The target is a PTS IIA-like nitrogen-regulatory protein from Hyphomicrobiales. Its site combines hydrophobic side chains with histidines and basic residues, presented by helices, a strand and neighbouring loops, and the design set against it was a 63-residue minibinder with two helices.

Target sequence: MNISDILTQEHVVIDLGAASKGQLLHRFAESASRSLGIDEGEIFRALSNREKLGSTGIGEGIAIPHAPLRGIAAPFFLFVRLKKPIDFESIDDIPVDIVCFLLTPTEGTATHLNVLAAIARKLRSPETLRSIRAASAPEEVYLALLNEDTEGEKR

Starting binder: SKEEEKEEKKILILLKLDEFSIIAYQIIKKISRRYFGDDDGDIASDIVAKINKALYYFLVSNM

The predicted pose of the binder on its target:
């Protein structure tokens, strides 16, 4: 699967202020609740329950908080670059400035692992990460996330 | 490249541990609930988180 299948420009935010992982998860749950029409507490509990099993900070300042959620038909994705890195209890103990939130259907054709793999590969690409961190506008980040490397092919 | 191969292996390890943690939690929760009264699963989740981190470093060290 391609990240472009789940990414919209409205779901890219940069320079977001957050004091802690807990505050960030709560703010995401509130925003997702408004978009999805699903109870905010249910969304927050889903993310928190997954996070308790081991931080979703995958290293290099990147976290992918994720959970299955009943009541959605398609993955819900939000990209965030934080104004200041926060402690996320990441696997490599590096504070996180890039956070991708993912809510996945409990049923459907795409497995959550395929979606997670696509996100993780994109975000741990050094070229993509440099572009995201250098970006001055959400549109630049959106384009960086959509870009695919093409081997040897030119215009 | 060697660097790209290492990065791909780390991603695969992280994805496998995501799968593992969900399964392990269900097993450990049954045990901790029965023997320690862990109805909320807090003991189980703490155990799984520690195992997850230890397994990540073990697997990466043996690439």
């Amino acid at each position: 699967m391609n990240i472009s299948d789940i990414l919209t420009q409205e779901h890219v935010v940069i320079d977001l202020g957050a004091a802690s992982k807990g505050q960030l998860l709560h703010r995401f749950a509130e925003s997702a609740s408004r978009s999805l029409g699903i109870d905010e507490g249910e969304i927050f509990r889903a993310l928190s329950n997954r996070e308790k099993l081991g931080s979703t900070g995958i290293g290099e300042g990147i976290a992918i908080p994720h959970a299955p959620l009943r009541g959605i038909a398609a993955p819900f994705f939000l990209f965030v670059r934080l104004k200041k890195p926060i402690d996320f209890e990441s696997i490599d103990d590096i504070p996180v400035d890039i956070v991708c939130f993912l809510l996945t259907p409990t049923e459907g054709t795409a497995t959550h692992l395929n979606v997670l793999a696509a996100i993780a590969r994109k975000l741990r690409s050094p070229e993509t990460l440099r572009s995201i961190r250098a970006a001055s506008a959400p549109e630049e980040v959106y384009l960086a996330l959509l870009n695919e490397d093409t081997e040897g092919e030119k215009r | 490249s060697k660097e790209e191969e290492k990065e791909e292996k780390k991603i695969l390890i992280l994805l496998k541990l995501d799968e593992f943690s969900i399964i392990a939690y269900q097993i450990i929760k049954k045990i901790s609930r029965r023997y320690f009264g862990d109805d909320d699963g807090d003991i189980a989740s703490d155990i799984v988180a520690k195992i997850n981190k230890a397994l990540y470093y073990f697997l990466v060290s043996n690439m």

All structures and outcomes here were computed, by comparing predicted interfaces, and none was measured. Each variant was built on the baseline, the best design up to that point, and compared with it. Mutated positions always belong to the binder.

The first variant was E7T plus nearby changes in both helices, in full E7->T + D18->N + V48->A. E7 had formed a salt bridge with target R124, close to the like-charged E60. D18 had paired with target R50 and hydrogen-bonded to H66 and H112, while V48 lay against target L53. The calculation strongly disfavored the variant and gave no reliable pose. Neutralizing D18 may have been costly, but the other mutations could equally have contributed.

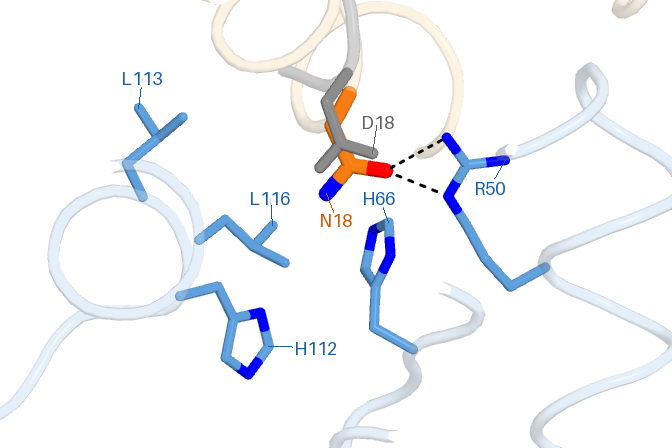
D18->N beside target R50, H66 and H112, with the old side chain gray, the new one orange and target residues blue. Here and below, any dashes link polar atoms that lie close in one sampled model; the description keeps to bonds found in a majority of the models.

E7->Y + I22->Q + S45->F + Y56->I replaced the partner of target R124, along with residues that grazed target L53 (I22), rested on K52 (S45) and covered I91 (Y56). It came out behind in the prediction. Y7 met target I58, A120 and R124, and F45 spread over N49, K52 and L53. However, the pose shifted, and binder E8 and I11 lost target R121 while L15 lost A117. The added bulk may have gained its contacts at the expense of the original fit.

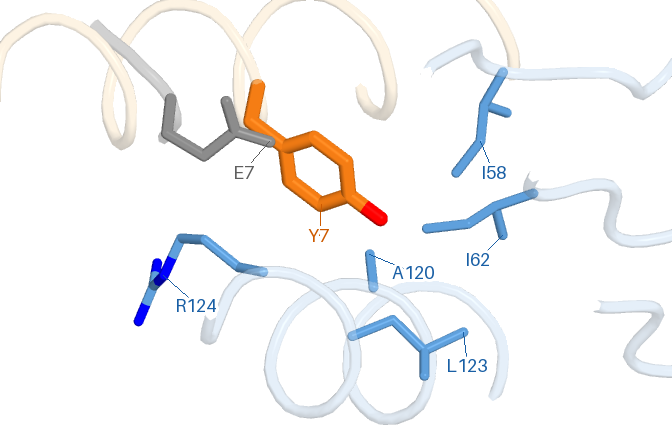
E7->Y with target I58, A120 and R124.

In E19->I + S45->W + K53->Y, the original residues had touched, respectively, target L113, K52 and, faintly, I91 and D93. Binding was predicted to be severely impaired. With no dependable model of the complex, crowding by the new aromatic rings is only a guess.

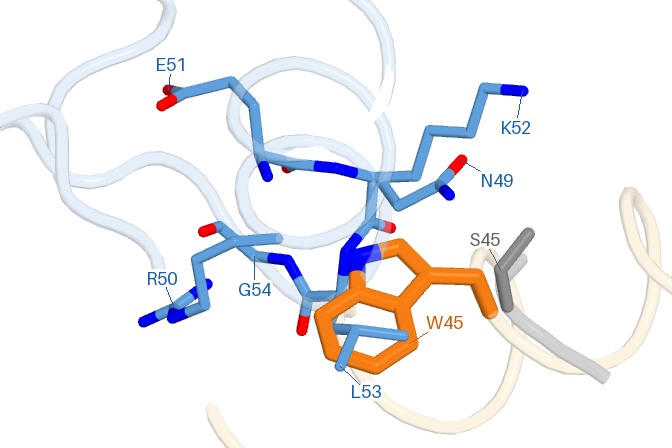
S45->W superposed on the baseline pose, near target N49, K52 and L53.

E8->V changed only the glutamate that paired with target R121. The modelled interface deteriorated. Valine found no lasting partner, and despite some new contacts around target R50 and L53, binder I11 lost R121 and L15 lost A117. The salt bridge probably helped seat this part of the first helix.

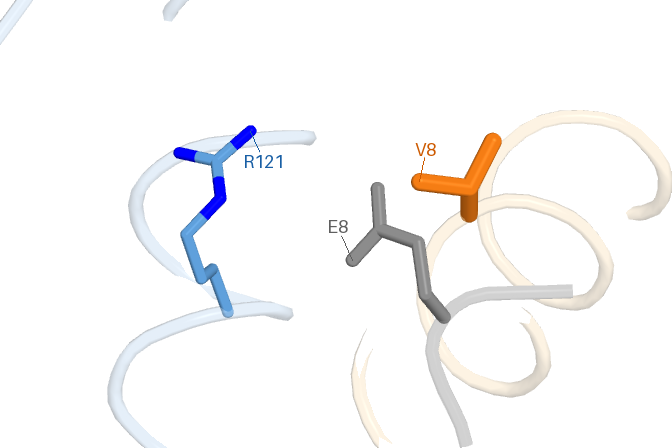
E8->V with target R121.

E7->Y + I11->L + K53->V involved the bridge to target R124, the isoleucine nestled among target A120, R121 and R124, and the lysine that brushed target I91 and D93. This variant fell far behind in the prediction, with no trustworthy placement. Leucine branches differently from isoleucine and may have fitted less well, though that mutation was not tested alone.

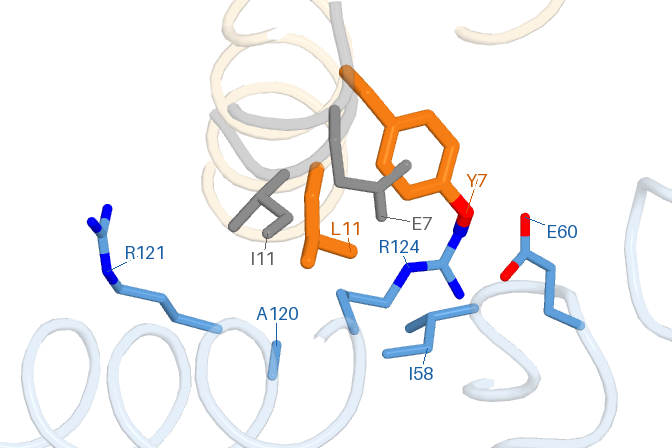
I11->L and E7->Y near target A120, R121 and R124.

S21->Q lengthened a side chain that had hardly reached target L53. The prediction was essentially unchanged, and the baseline stayed. Glutamine hydrogen-bonded to target R50 and the S55 backbone and touched G54. Gains and losses may have cancelled, since binder V48 left target L53 and Y57 lost its hydrogen bond to the target I91 backbone.

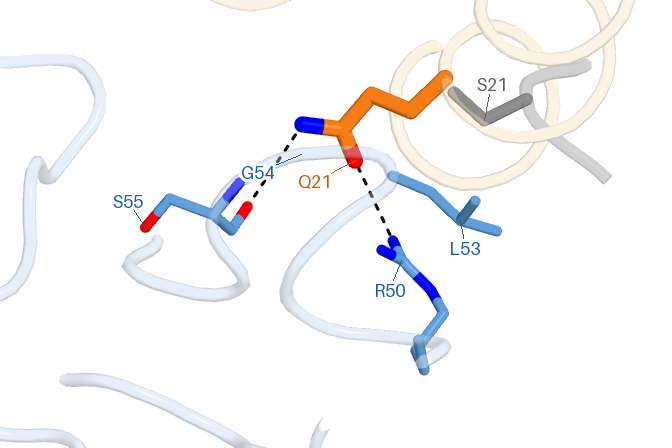
S21->Q with target R50, G54 and S55.

K10->H + S45->A + Y56->F + Y57->F altered a marginal contact with target R124, the serine on target K52 and the tyrosines on target I91, of which Y57 also bonded to the backbone. The calculation disfavored it heavily and could not place the binder with confidence. Losing the tyrosine hydroxyls is one possible cause.

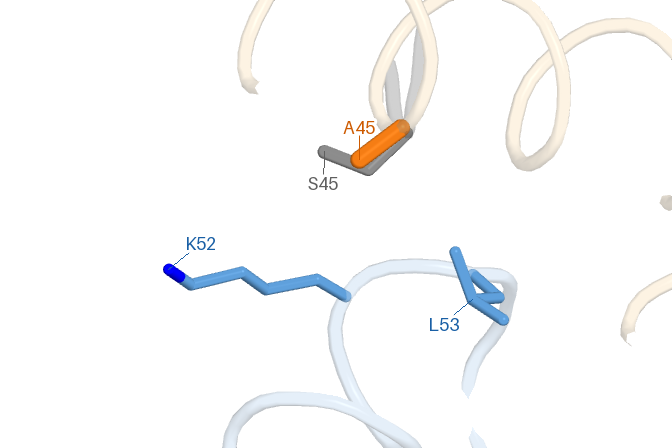
S45->A beside target K52 and L53.

In E8->D + L12->A + I22->F + V48->P, E8 had bridged to target R121 and L12 had skimmed it, while I22 had grazed target L53 and V48 had sat against it. Predicted binding was much impaired, and no credible pose emerged. Proline could have disrupted the second helix, and the shorter aspartate might not have reached the arginine.

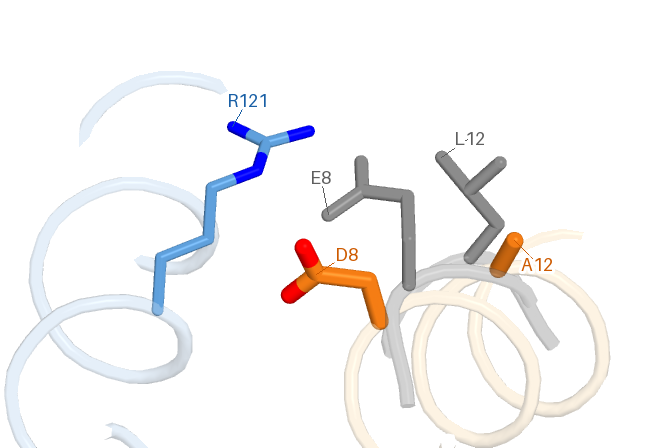
E8->D and L12->A overlaid on the baseline pose, with target R121.

S45->A was then made alone, at the serine resting on target K52. The modelled interface improved, and this became the baseline. Alanine kept the same contact, so the reason was not evident from the contacts. Its greater helix propensity, or a better match to the aliphatic stem of the lysine, may have helped.

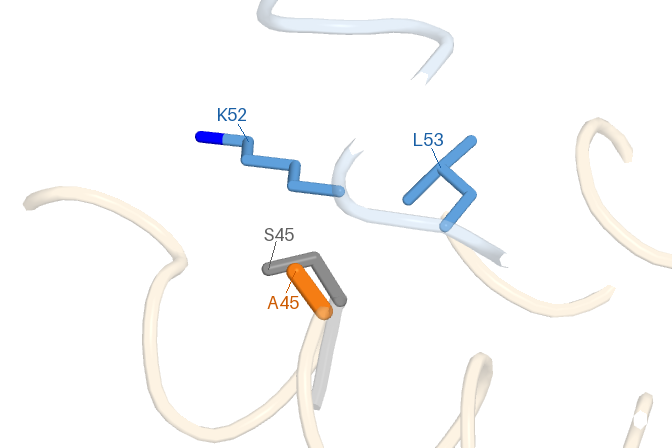
S45->A with target K52 and L53.

L14->F + I22->Q + N52->S changed the leucine on target I58 and residues at the fringe of target L53. It came out ahead in the prediction, and all three mutations were carried forward. F14 stayed on I58, while Q22 and S52 remained peripheral. Binder A49 made contact with target L53 as V48 lost it, and binder K53 lost a salt bridge to target D93. The ring may have filled the space by I58 better, but its share of the gain was not isolated.

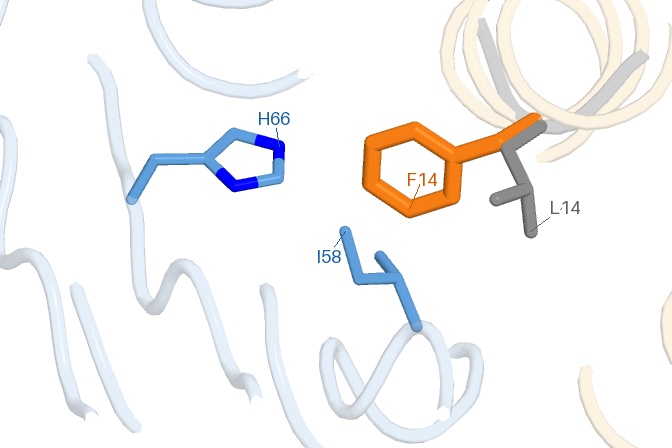
L14->F with target I58 and H66.

For E7->R + S21->I + A45->Q + S52->W, the baseline had E7 near target E60, A45 on target K52, and both serines just reaching target L53. The modelled interface deteriorated sharply. R7 lay against target R124, W52 reached G54, and Q45 stayed on K52. Binder D42 lost its salt bridge to target K52, and A49 came off L53. Placing arginine against arginine and enlarging side chains on the second helix may both have hurt.

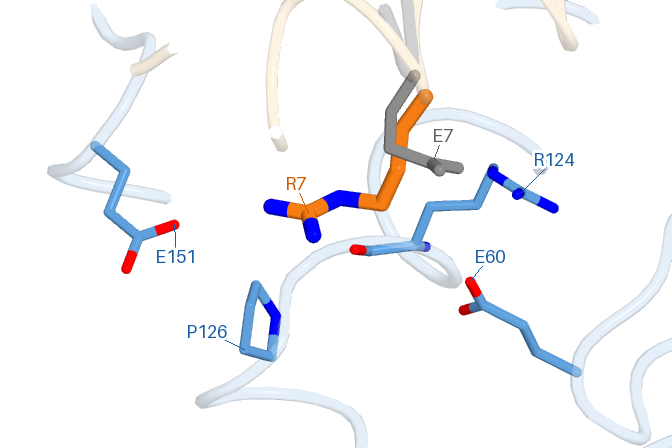
E7->R with target E60 and R124.

E19->I + S21->A + Y57->K replaced the residue on target L113, the serine skirting target L53, and the tyrosine that held target I91 by packing and a hydrogen bond to its backbone. The variant was disfavored by the calculation. I19 and A21 kept their predecessors' contacts, but K57 had no steady partner, making the lost grip on I91 the likeliest explanation.

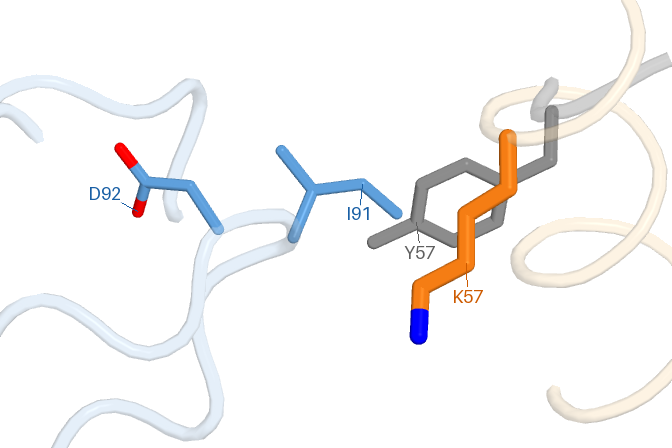
Y57->K with target I91 and D92.

In S21->Q + I23->E + R34->E + K53->R, S21 had lightly touched target L53 and binder K53 had rested on target I91, while I23 and R34 had no regular partners. Binding was predicted to improve, and the whole set entered the baseline. Q21 hydrogen-bonded to target R50 and the L53 backbone, and R53 kept I91 while forming a salt bridge with target D93. Binder V48 returned to target L53, and A49 made a backbone hydrogen bond to it. The new glutamates stayed off the target. Since S21->Q alone had been neutral on the starting design, any benefit from it probably depended on the other changes.

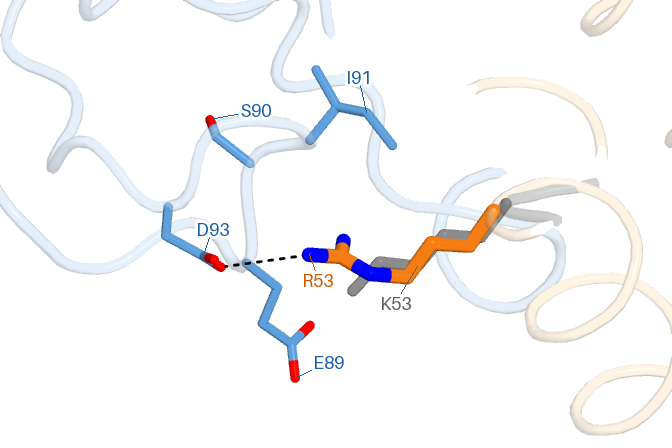
K53->R with target I91 and D93.

E4->Y + E19->I + Q21->E + R53->L removed a glutamate next to the like-charged target E151, the residue on target L113, the amide bonded to target R50 and L53, and the arginine spanning target I91 and D93. It finished well behind in the prediction, without a reliable pose. Glutamate cannot donate a hydrogen bond as glutamine does, and leucine cannot pair with D93, so either change might have contributed.

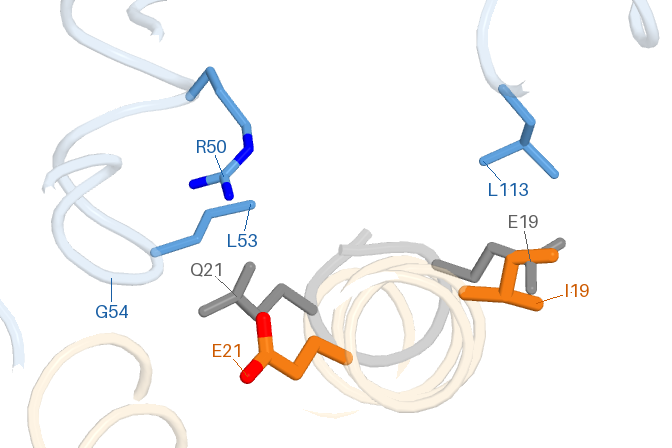
E19->I and Q21->E placed on the baseline pose, with target R50, L53 and L113.

E4->L + E7->I + V48->A + A49->I changed glutamates beside target E151 and, loosely, R124, together with adjacent residues pressed against target L53. The calculation weighed strongly against it, and the placement was uncertain. A49 had been close enough for a backbone hydrogen bond, so there may have been no room for isoleucine.

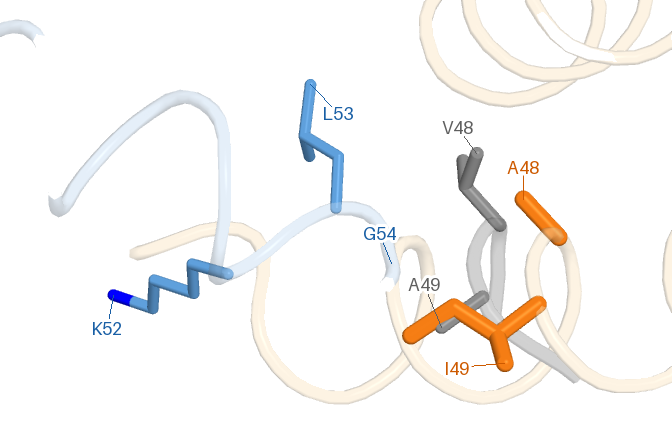
A49->I and V48->A with target K52, L53 and G54.

With Q21->A + Q22->Y + R53->K, the outgoing residues had supplied the hydrogen bonds to target R50 and L53, slight contact with target L53 and H112, and the hold on target I91 and D93. Predicted binding was impaired. A21 still touched target L53, Y22 lay on R50 and binder K53 stayed on I91. Gone were the hydrogen bonds from position 21, the D93 salt bridge and the backbone bond from binder A49, which suggests that packing did not make up for the polar contacts.

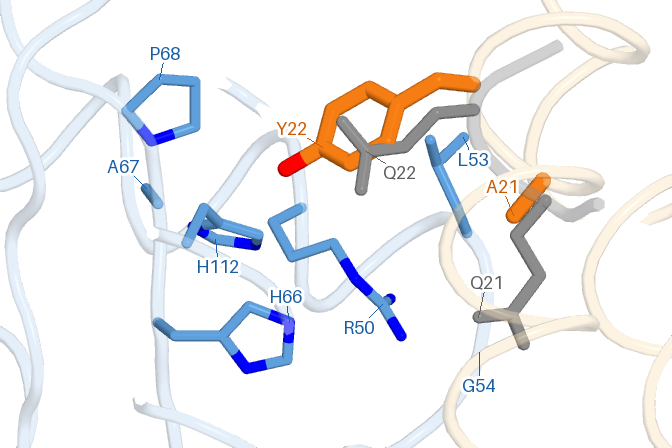
Q22->Y and Q21->A with target R50, L53 and H112.

D18->L + D46->K + R53->K exchanged the aspartate held by target R50, H66 and H112, an aspartate with no steady partner, and the arginine on target I91 and D93. The modelled interface deteriorated greatly. L18 merely rested on target H66, K46 stayed uninvolved, and binder K53 kept only I91. Binder Q21 lost its bond to the target L53 backbone, and V48 lost contact there. R53->K had also featured in a milder decline, so losing the D18 network plausibly accounted for much of the damage.

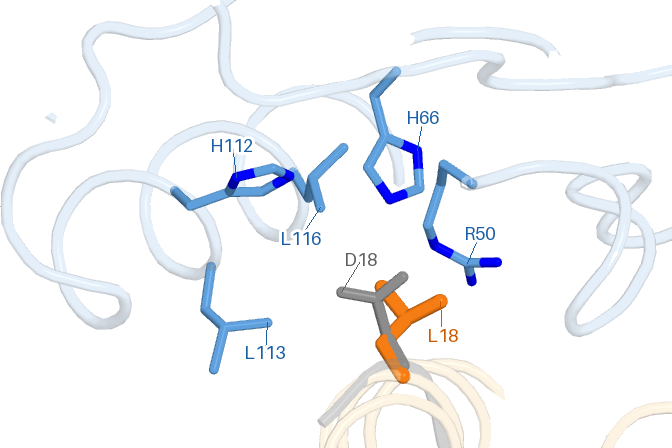
D18->L with target R50, H66 and H112.

The best design overall was therefore the baseline completed by S21->Q + I23->E + R34->E + K53->R, which also carried S45->A and L14->F + I22->Q + N52->S. It came out far ahead of the start in the prediction, with a confidently modelled interface.

Final binder: SKEEEKEEKKILIFLKLDEFQQEAYQIIKKISREYFGDDDGDIAADIVAKISRALYYFLVSNM

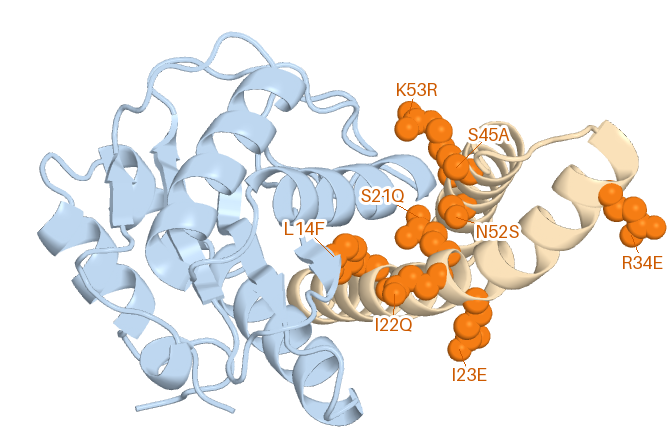
The final complex, with the target pale blue, the binder pale orange and side chains that differ from the start as orange spheres.

On the binder's first helix, the predictions favor an aspartate at 18 facing target R50, H66 and H112, and a glutamate at 8 pairing with target R121. Between them they favor hydrophobic packing, with I11 on target A120, R121 and R124, F14 on I58 and L116, and L15 on L116 and A117. Further along, binder E19 lies on target L113, Q21 offers an amide to R50 and the L53 backbone, and Y25 covers L53.

On the second helix, they favor small residues at 45 and 49 against target K52 and L53, with binder D42 pairing with K52 and V48 adding to the packing on L53. The target's I91 loop is served by binder Y56 and Y57, and by an arginine at 53 that also reaches target D93.

The calculations argue against removing the acids at binder positions 8 and 18, adding bulk at 45 or 49, proline within the second helix, a positive charge against target R124, and giving up Y57. Of these warnings, only that about E8 rests on a single mutation; the others are inferred from combinations.